# Reading a minibinder's interface with a TfoX/Sxy family protein

The target is a TfoX/Sxy family protein from Hyphomicrobiales.

Target sequence: MSASEGFIELLKDSLRGLGPVSVRRMFGGAGVYADGVMFGLIAEDTFYLKADAATKGAFEAEGLPPFAYESHGRTVAMSYWRIPERLLDDPDEMLSWARAALDVARRTSRRPSPRARAAKTRGRG

Starting binder sequence: MDLEEVKKIVENMSDDERVEYLKKLIKRAKAAGDYDAAKRLIYFIIDNMPDSILKRLLKELGDEMEN

Predicted complex (target, then binder):
């Protein structure tokens, strides 16, 4: 199964220092949330963290790939990157990586589309 | 289904239209028993749509998103 109960329990325990964390099952696995923002993805009992151009270098330096799937013969990479397995056994380092992912997720969640930005309506939201 | 074509289609939609369109695609994939297609749609939505679209789809599809 894509996200076993045992793996979810392990992961939530490893992330307790981040504050309240919830996990929501979906087709293909589960989304991992803090404060209503998805910062992580579970697929095949493997944990992936949200990253962007500024943060993905840490994953690349360890040879870790983004989660990817096939669509019509093309490989499509997501913005969620596989964690080093050691983080499951190192809660302080896990929290450091997870905080960076949550920061990325918060920026991405609040960034308007180019169209919304062109409308120049940051004001009243 | 071709997710690049889906992306082009939803680019020109309002948020209400996006939710209705994506909801129909997920329901069709499930009805056909094509759970791989349903999974790929979810991955697409997570990475390409605003959080508000995913949140609305999860709310409106409820039980159907879990199976």
């Amino acid at each position: 199964m894509s996200a076993s109960e045992g793996f979810i329990e392990l992961l939530k325990d490893s992330l307790r220092g981040l504050g309240p964390v919830s996990v929501r099952r979906m087709f293909g696995g589960a989304g991992v949330y803090a404060d209503g923002v998805m910062f992580g993805l579970i697929a095949e009992d493997t944990f992936y963290l949200k990253a962007d151009a500024a943060t993905k270098g840490a994953f690349e330096a360890e040879g870790l790939p983004p989660f990817a799937y096939e669509s019509h013969g093309r490989t499509v990479a997501m913005s969620y990157w596989r964690i080093p397995e050691r983080l499951l056994d190192d809660p302080d380092e896990m929290l450091s990586w997870a905080r960076a992912a949550l920061d990325v997720a918060r920026r991405t969640s609040r960034r308007p589309s180019p169209r919304a930005r062109a409308a120049k309506t940051r004001g009243r939201g | 289904m071709d997710l690049e074509e889906v992306k082009k289609i939803v680019e020109n939609m309002s948020d209400d239209e996006r939710v209705e369109y994506l909801k129909k695609l997920i329901k069709r994939a499930k009805a056909a028993g094509d759970y791989d297609a349903a999974k790929r749609l979810i991955y697409f939505i997570i990475d390409n749509m605003p959080d508000s679209i995913l949140k609305r789809l999860l709310k409106e599809l409820g039980d159907e998103m879990e199976n």

All structures and outcomes here are computed predictions, and none has been checked by experiment.

## The binder's N-terminus and the end of helix 3

With the starting design as the baseline, D2Y is predicted to keep affinity for the target about level. The binder's D2, in the N-terminal loop, rests against target H72 and forms a salt bridge with target R74. Tyrosine keeps the H72 contact but has no charge to offer the arginine. That salt bridge therefore seems dispensable, and the baseline stays as it is.

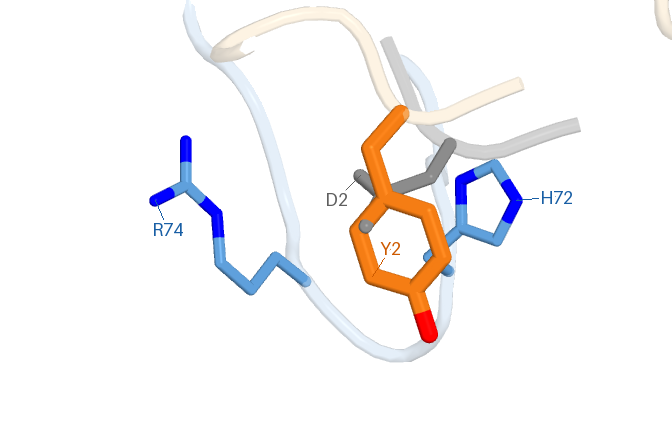
Close-up of D2Y with target H72 and R74, showing the old side chain in gray, the new one in orange and the target residues in blue. In every panel, a dashed line is a polar contact in that particular model; the discussion ignores those that don't recur across predictions.

Introducing D47G is expected to lower binding to the target. On binder helix 3, D47 lies against target M78 and hydrogen-bonds to target S79, including its backbone. Glycine gives up those bonds and only grazes M78, while the links from binder D2 to target R74 and from binder L3 to target Y69 also disappear. The lost hydrogen bonds are a likely cause, although glycine can also destabilize a helix. The mutation is dropped.

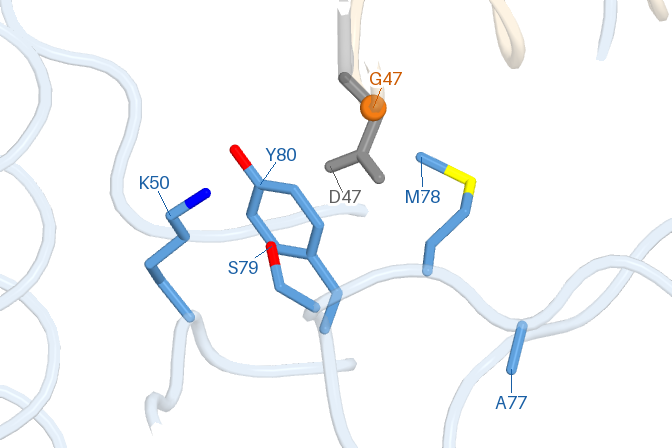
D47G beside target M78, S79 and Y80.

## Around target F27 and R24

Predicted binding by the K30V variant resembles that of the baseline. The binder's K30, on helix 2, leans on the ring of target F27, and valine does the same, which suggests that this contact needs hydrocarbon more than charge. Binder I26 also reaches F27, while binder M65 loses its backbone hydrogen bond to that residue. Binder D2 and L3 again let go of target R74 and Y69, this time with no net penalty. K30 stays.

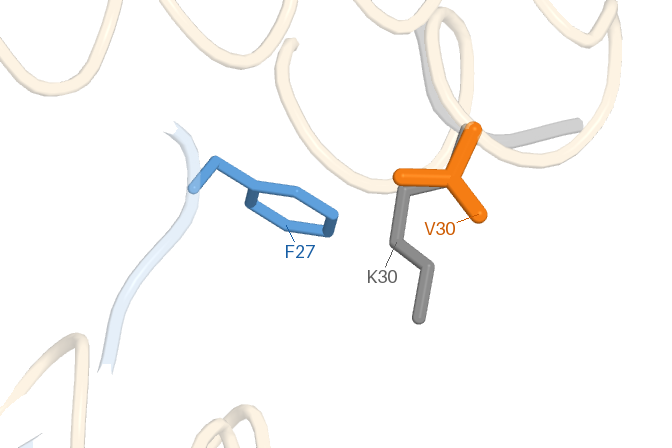
K30V next to target F27.

Should Y35Q be made, recognition of the target is predicted to continue essentially unaltered. Y35, on binder helix 3, only brushes target F27, and glutamine does likewise. An aromatic ring near another ring can look important, but this one apparently contributes little in the current baseline. The mutation is not carried forward.

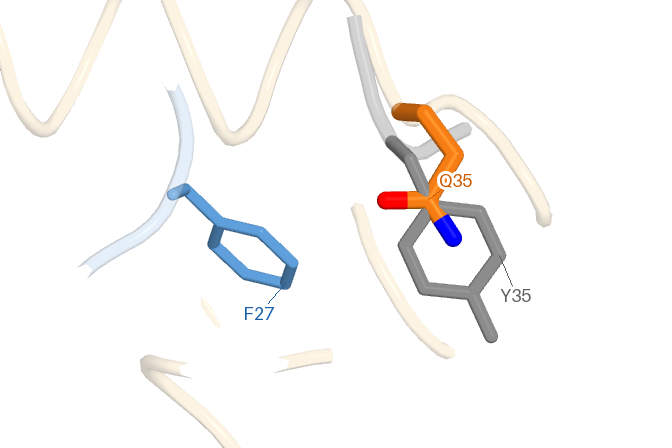
Y35Q with target F27.

With K55Q, the modelled binder appears to bind the target about as tightly. K55, on binder helix 4, has no lasting contact with the target, whereas glutamine hydrogen-bonds to target R24 and Y33. The new bonds bring no evident benefit, perhaps because exposed polar groups must give up similar bonds to water in order to pair. The baseline keeps K55.

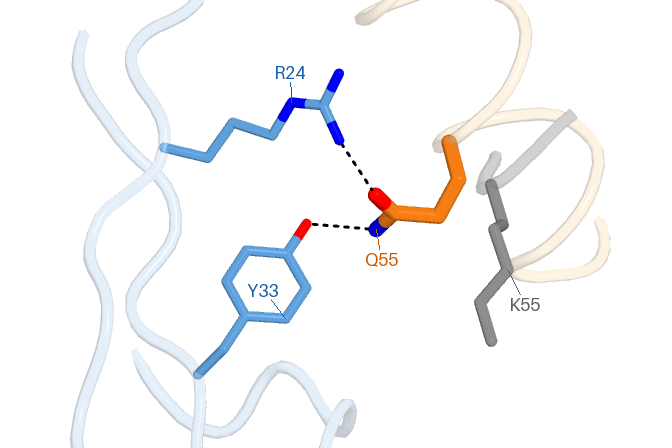
K55Q alongside target R24 and Y33.

## Target S79 and the rim of the interface

Relative to the baseline, D47E raises predicted affinity for the target. Glutamate preserves the aspartate's contact with target M78 and its hydrogen bonds to target S79, and it now also nestles against S79. Elsewhere, binder I26 and M65 settle against target F27. A reasonable inference is that the extra methylene lets the same acidic group reach its partner more comfortably, so that the rest of the binder seats better. E47 becomes part of the baseline.

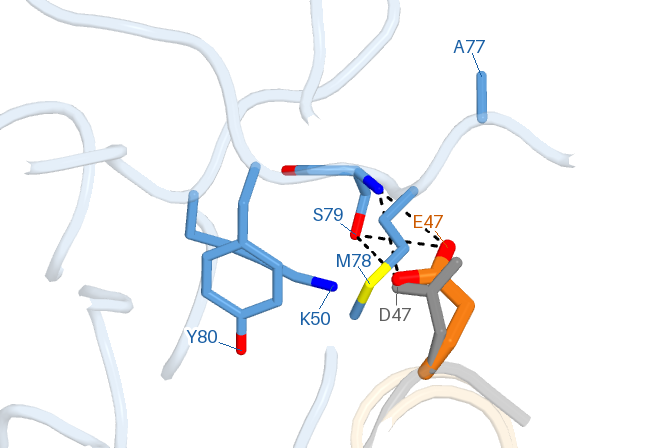
D47E beside target M78, S79 and Y80.

Introducing N67Q is expected to leave binding to the target intact. The binder's last residue makes only glancing contact with target F27, whichever amide it carries. Binder I26 slips off F27 without apparent cost. Extra length seems to offer nothing at this loosely engaged chain end, and N67 stays.

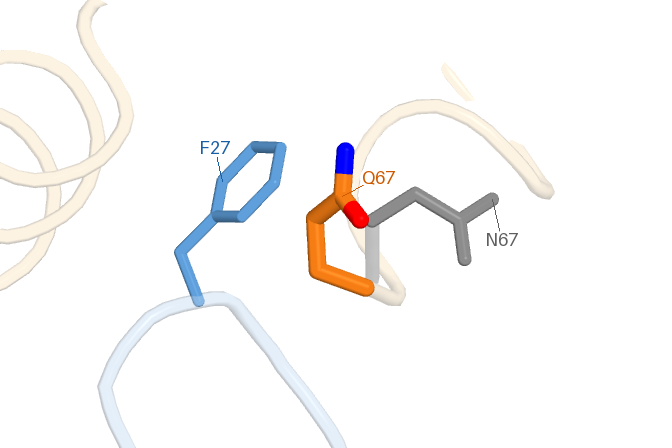
N67Q near target F27.

Computed binding by the E11F variant is similar to that of the baseline. E11, on binder helix 1, just skims target P114, and phenylalanine finds no consistent partner on the target. Binder I26 and M65 also stop packing against target F27. A large hydrophobic side chain generally helps only when it has a surface to cover, and none seems available here. The mutation is set aside.

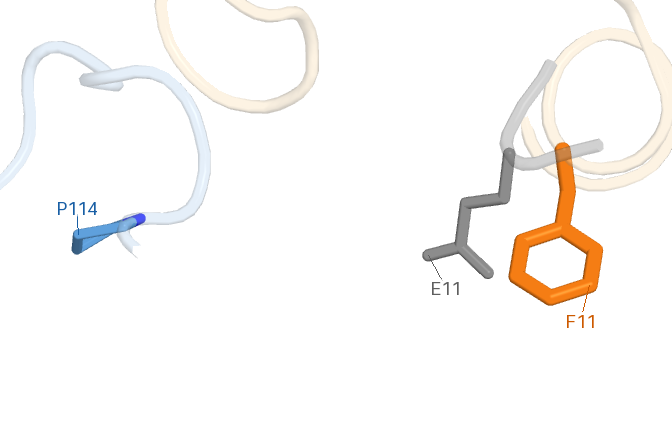
E11F with target P114.

## Binder helix 4 and the C-terminal loop

Should L58M be made, predicted recognition of the target remains much the same. In the baseline, L58 on binder helix 4 sits against target M26. Methionine holds that contact and extends to target R24, while binder M65 loses its packing against target F27. Either hydrophobic side chain appears able to cover M26, and L58 is retained.

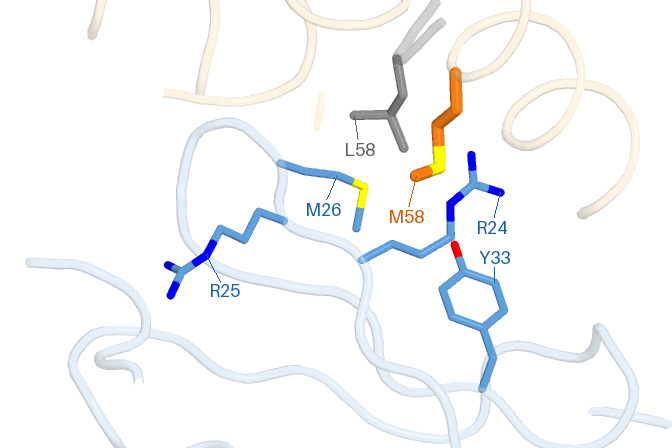
L58M among target R24, R25, M26 and Y33.

With M65I, the binder appears in the predictions to hold the target about as tightly. M65, in the binder's C-terminal loop, lies against target F27, and their backbones share a hydrogen bond. Isoleucine preserves this arrangement. The tolerance makes sense, since a backbone bond can survive a change of side chain and the replacement is still hydrophobic. The baseline keeps M65.

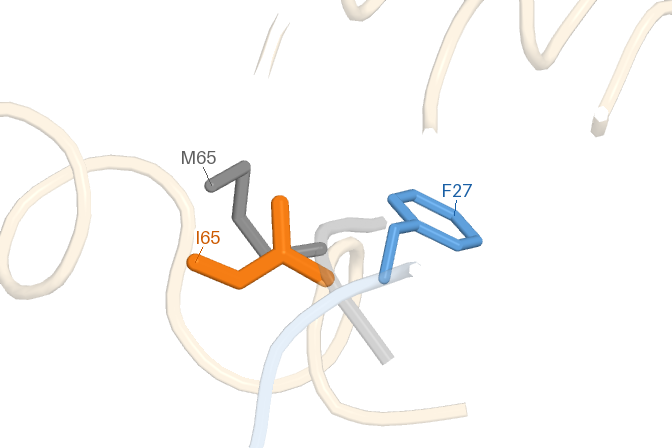
M65I next to target F27.

Compared with the baseline, L54V lowers predicted affinity for the target. L54, on binder helix 4, lightly touches target M26, Y33 and M38, and the shorter valine keeps no regular contact with them. Binder I26 also leaves target F27, while binder D51 meets target S109. Such light contacts explain the decline only partly. Leucine may help seal the edge of a hydrophobic patch, and β-branched valine is also less suited to a helix. L54 stays.

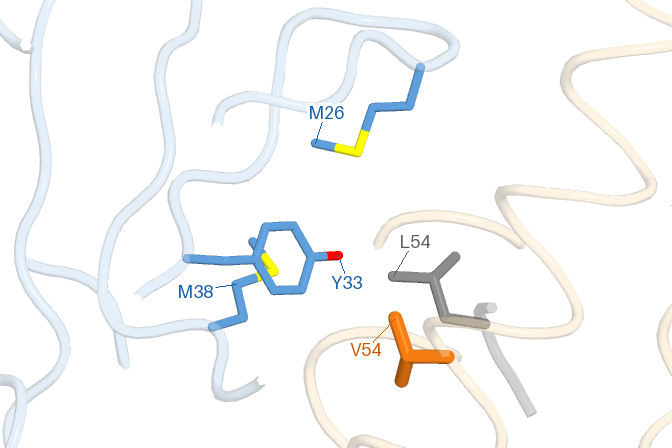
L54V facing target M26, Y33 and M38.

Introducing D51P is expected to raise binding to the target. D51, at the start of binder helix 4, only grazes target M38, whereas proline rests against target S109. Contact with S109 is no guarantee of improvement, since the L54V variant has it too. Proline often fits the first turn of a helix, so it may steady the backbone while also removing a charge from beside a methionine. Although binder I26 parts from target F27, this variant becomes the baseline, carrying D47E+D51P.

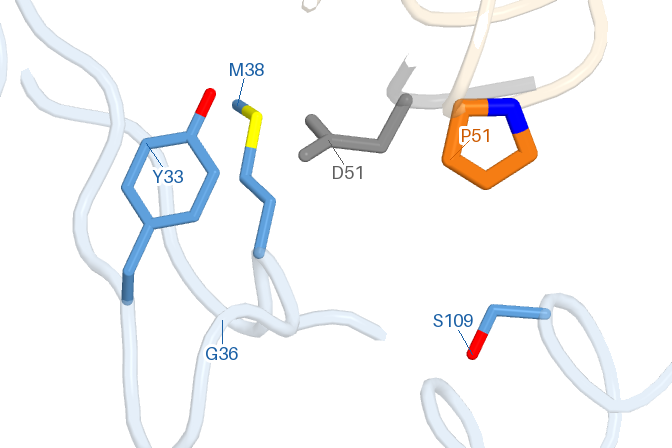
D51P with target Y33, G36, M38 and S109.

## Binder helix 3 against target M78 to Y80

Predicted binding by the I46D variant trails far behind that of the baseline. The binder's I46 fits against target M38, M78 and Y80, a cluster of methionine and aromatic side chains. With aspartate, the binder cannot be placed reliably on the target, so there are no new contacts to interpret. The likely problem is that a carboxylate would have to shed its water to enter a largely nonpolar site, while also forfeiting the isoleucine's packing. I46 is kept.

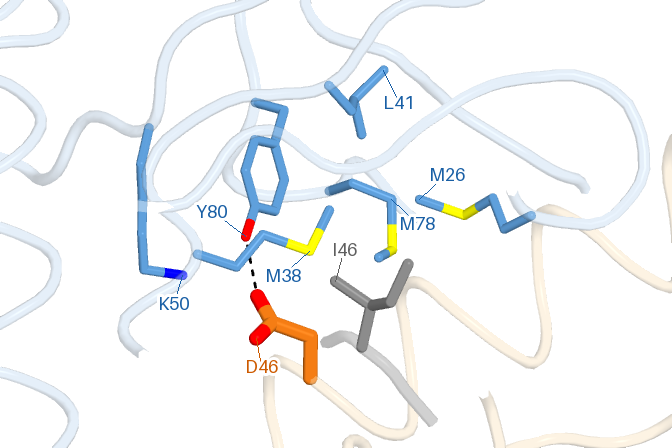
I46D among target M26, M38, L41, M78 and Y80.

Should E47N be made, recognition of the target is predicted to deteriorate. Asparagine still touches target M78 but loses the glutamate's packing and hydrogen bonds with target S79. Binder R40 also comes away from target Y69 and S71, while binder L3 picks up S71. Asparagine can form hydrogen bonds in principle, but here a short, neutral amide seems a poor substitute for the carboxylate. E47 remains.

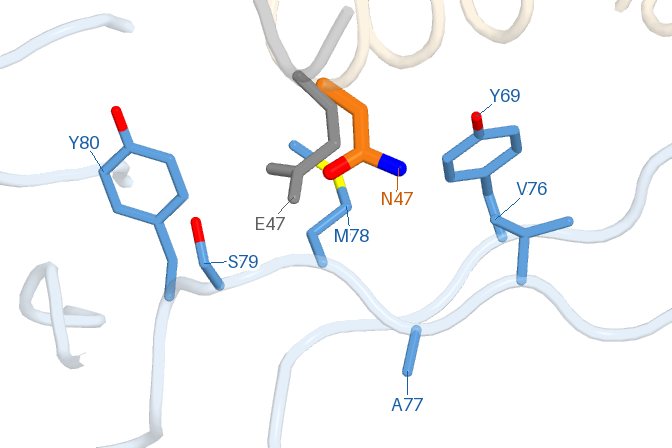
E47N with target Y69, M78, S79 and Y80.

With E47H, the modelled binder appears to bind the target far less tightly. Glutamate engages target M78 and S79, but the histidine variant yields no trustworthy bound arrangement, so any explanation is tentative. A bulky, mostly neutral ring may neither fit the space nor reproduce the hydrogen bonds. Of the residues tried here, only aspartate and glutamate are seen bonding to S79, which points to a preference for an acid. The baseline keeps E47.

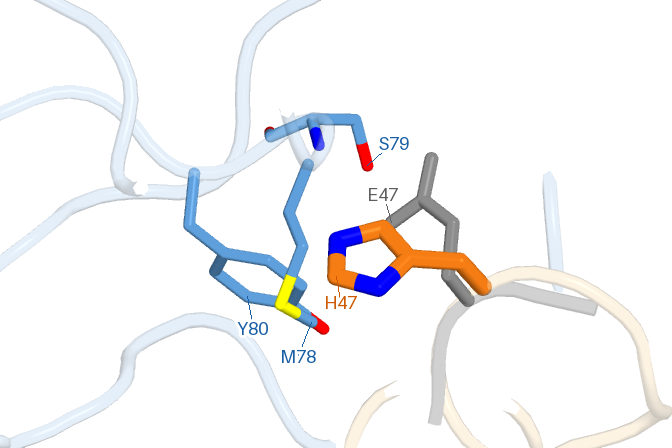
E47H, laid onto the earlier design's pose, with target M78, S79 and Y80.

## Binder helix 1

Against the baseline, K7A raises computed affinity for the target. Neither lysine nor alanine at this position on binder helix 1 makes a sustained contact with the target, so direct contacts do not explain the gain. Elsewhere, binder E4 forms a salt bridge with target R74, binder E66 meets target M26, and binder R40 leaves target S71. Alanine may stabilize the helix, or removing the lysine may free E4, one turn away, to pair with the target. Both ideas are conjecture, but the mutation is carried forward.

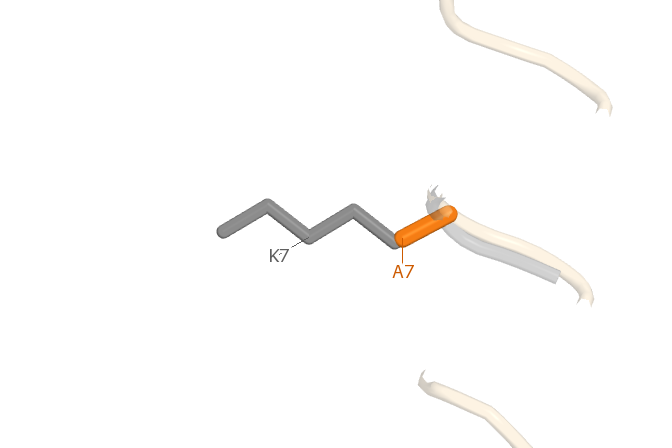
Close-up of K7A, with no target residue near enough to be drawn.

## The whole interface

The best design carries K7A+D47E+D51P and is predicted to bind far better than the starting design.

Final binder sequence: MDLEEVAKIVENMSDDERVEYLKKLIKRAKAAGDYDAAKRLIYFIIENMPPSILKRLLKELGDEMEN

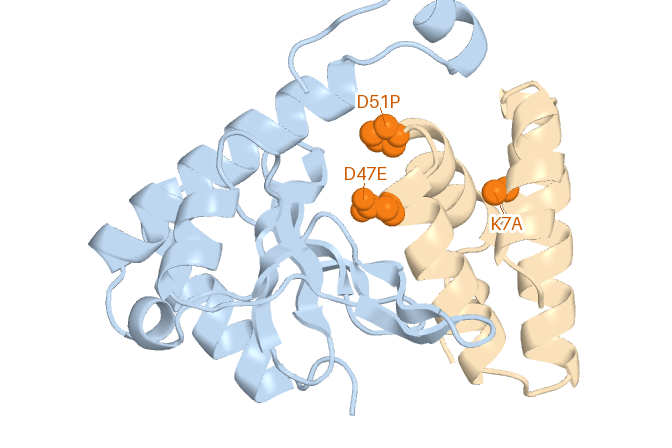
The whole final complex, with the target in pale blue, the binder in pale orange and the side chains that differ from the start as orange spheres.

The predictions favor a binder that covers the target's methionine and aromatic surface with hydrophobic side chains and places an acid beside it. On binder helix 3, that means a nonpolar residue such as I46 against target M38, M78 and Y80, and a carboxylate at position 47 for target S79, with glutamate preferred over aspartate. On the same helix, I42 covers target M26 and F27, while Y43 lies against target F67, Y69 and M78 and hydrogen-bonds to the backbone of target G28. Neither I42 nor Y43 is varied, so their importance is inferred from the structure alone.

On binder helix 4, the predictions favor proline at 51, leucine over valine at 54, and either leucine or methionine at 58. Away from direct contact, they favor alanine over lysine at binder position 7. Binder positions 2, 11, 30, 35, 55, 65 and 67 each tolerate the one substitution tried, and an added contact at the rim need not improve predicted binding. The changes to avoid in the binder are a charged residue such as aspartate at 46, the loss of the acid at 47, and a shortening to valine at 54.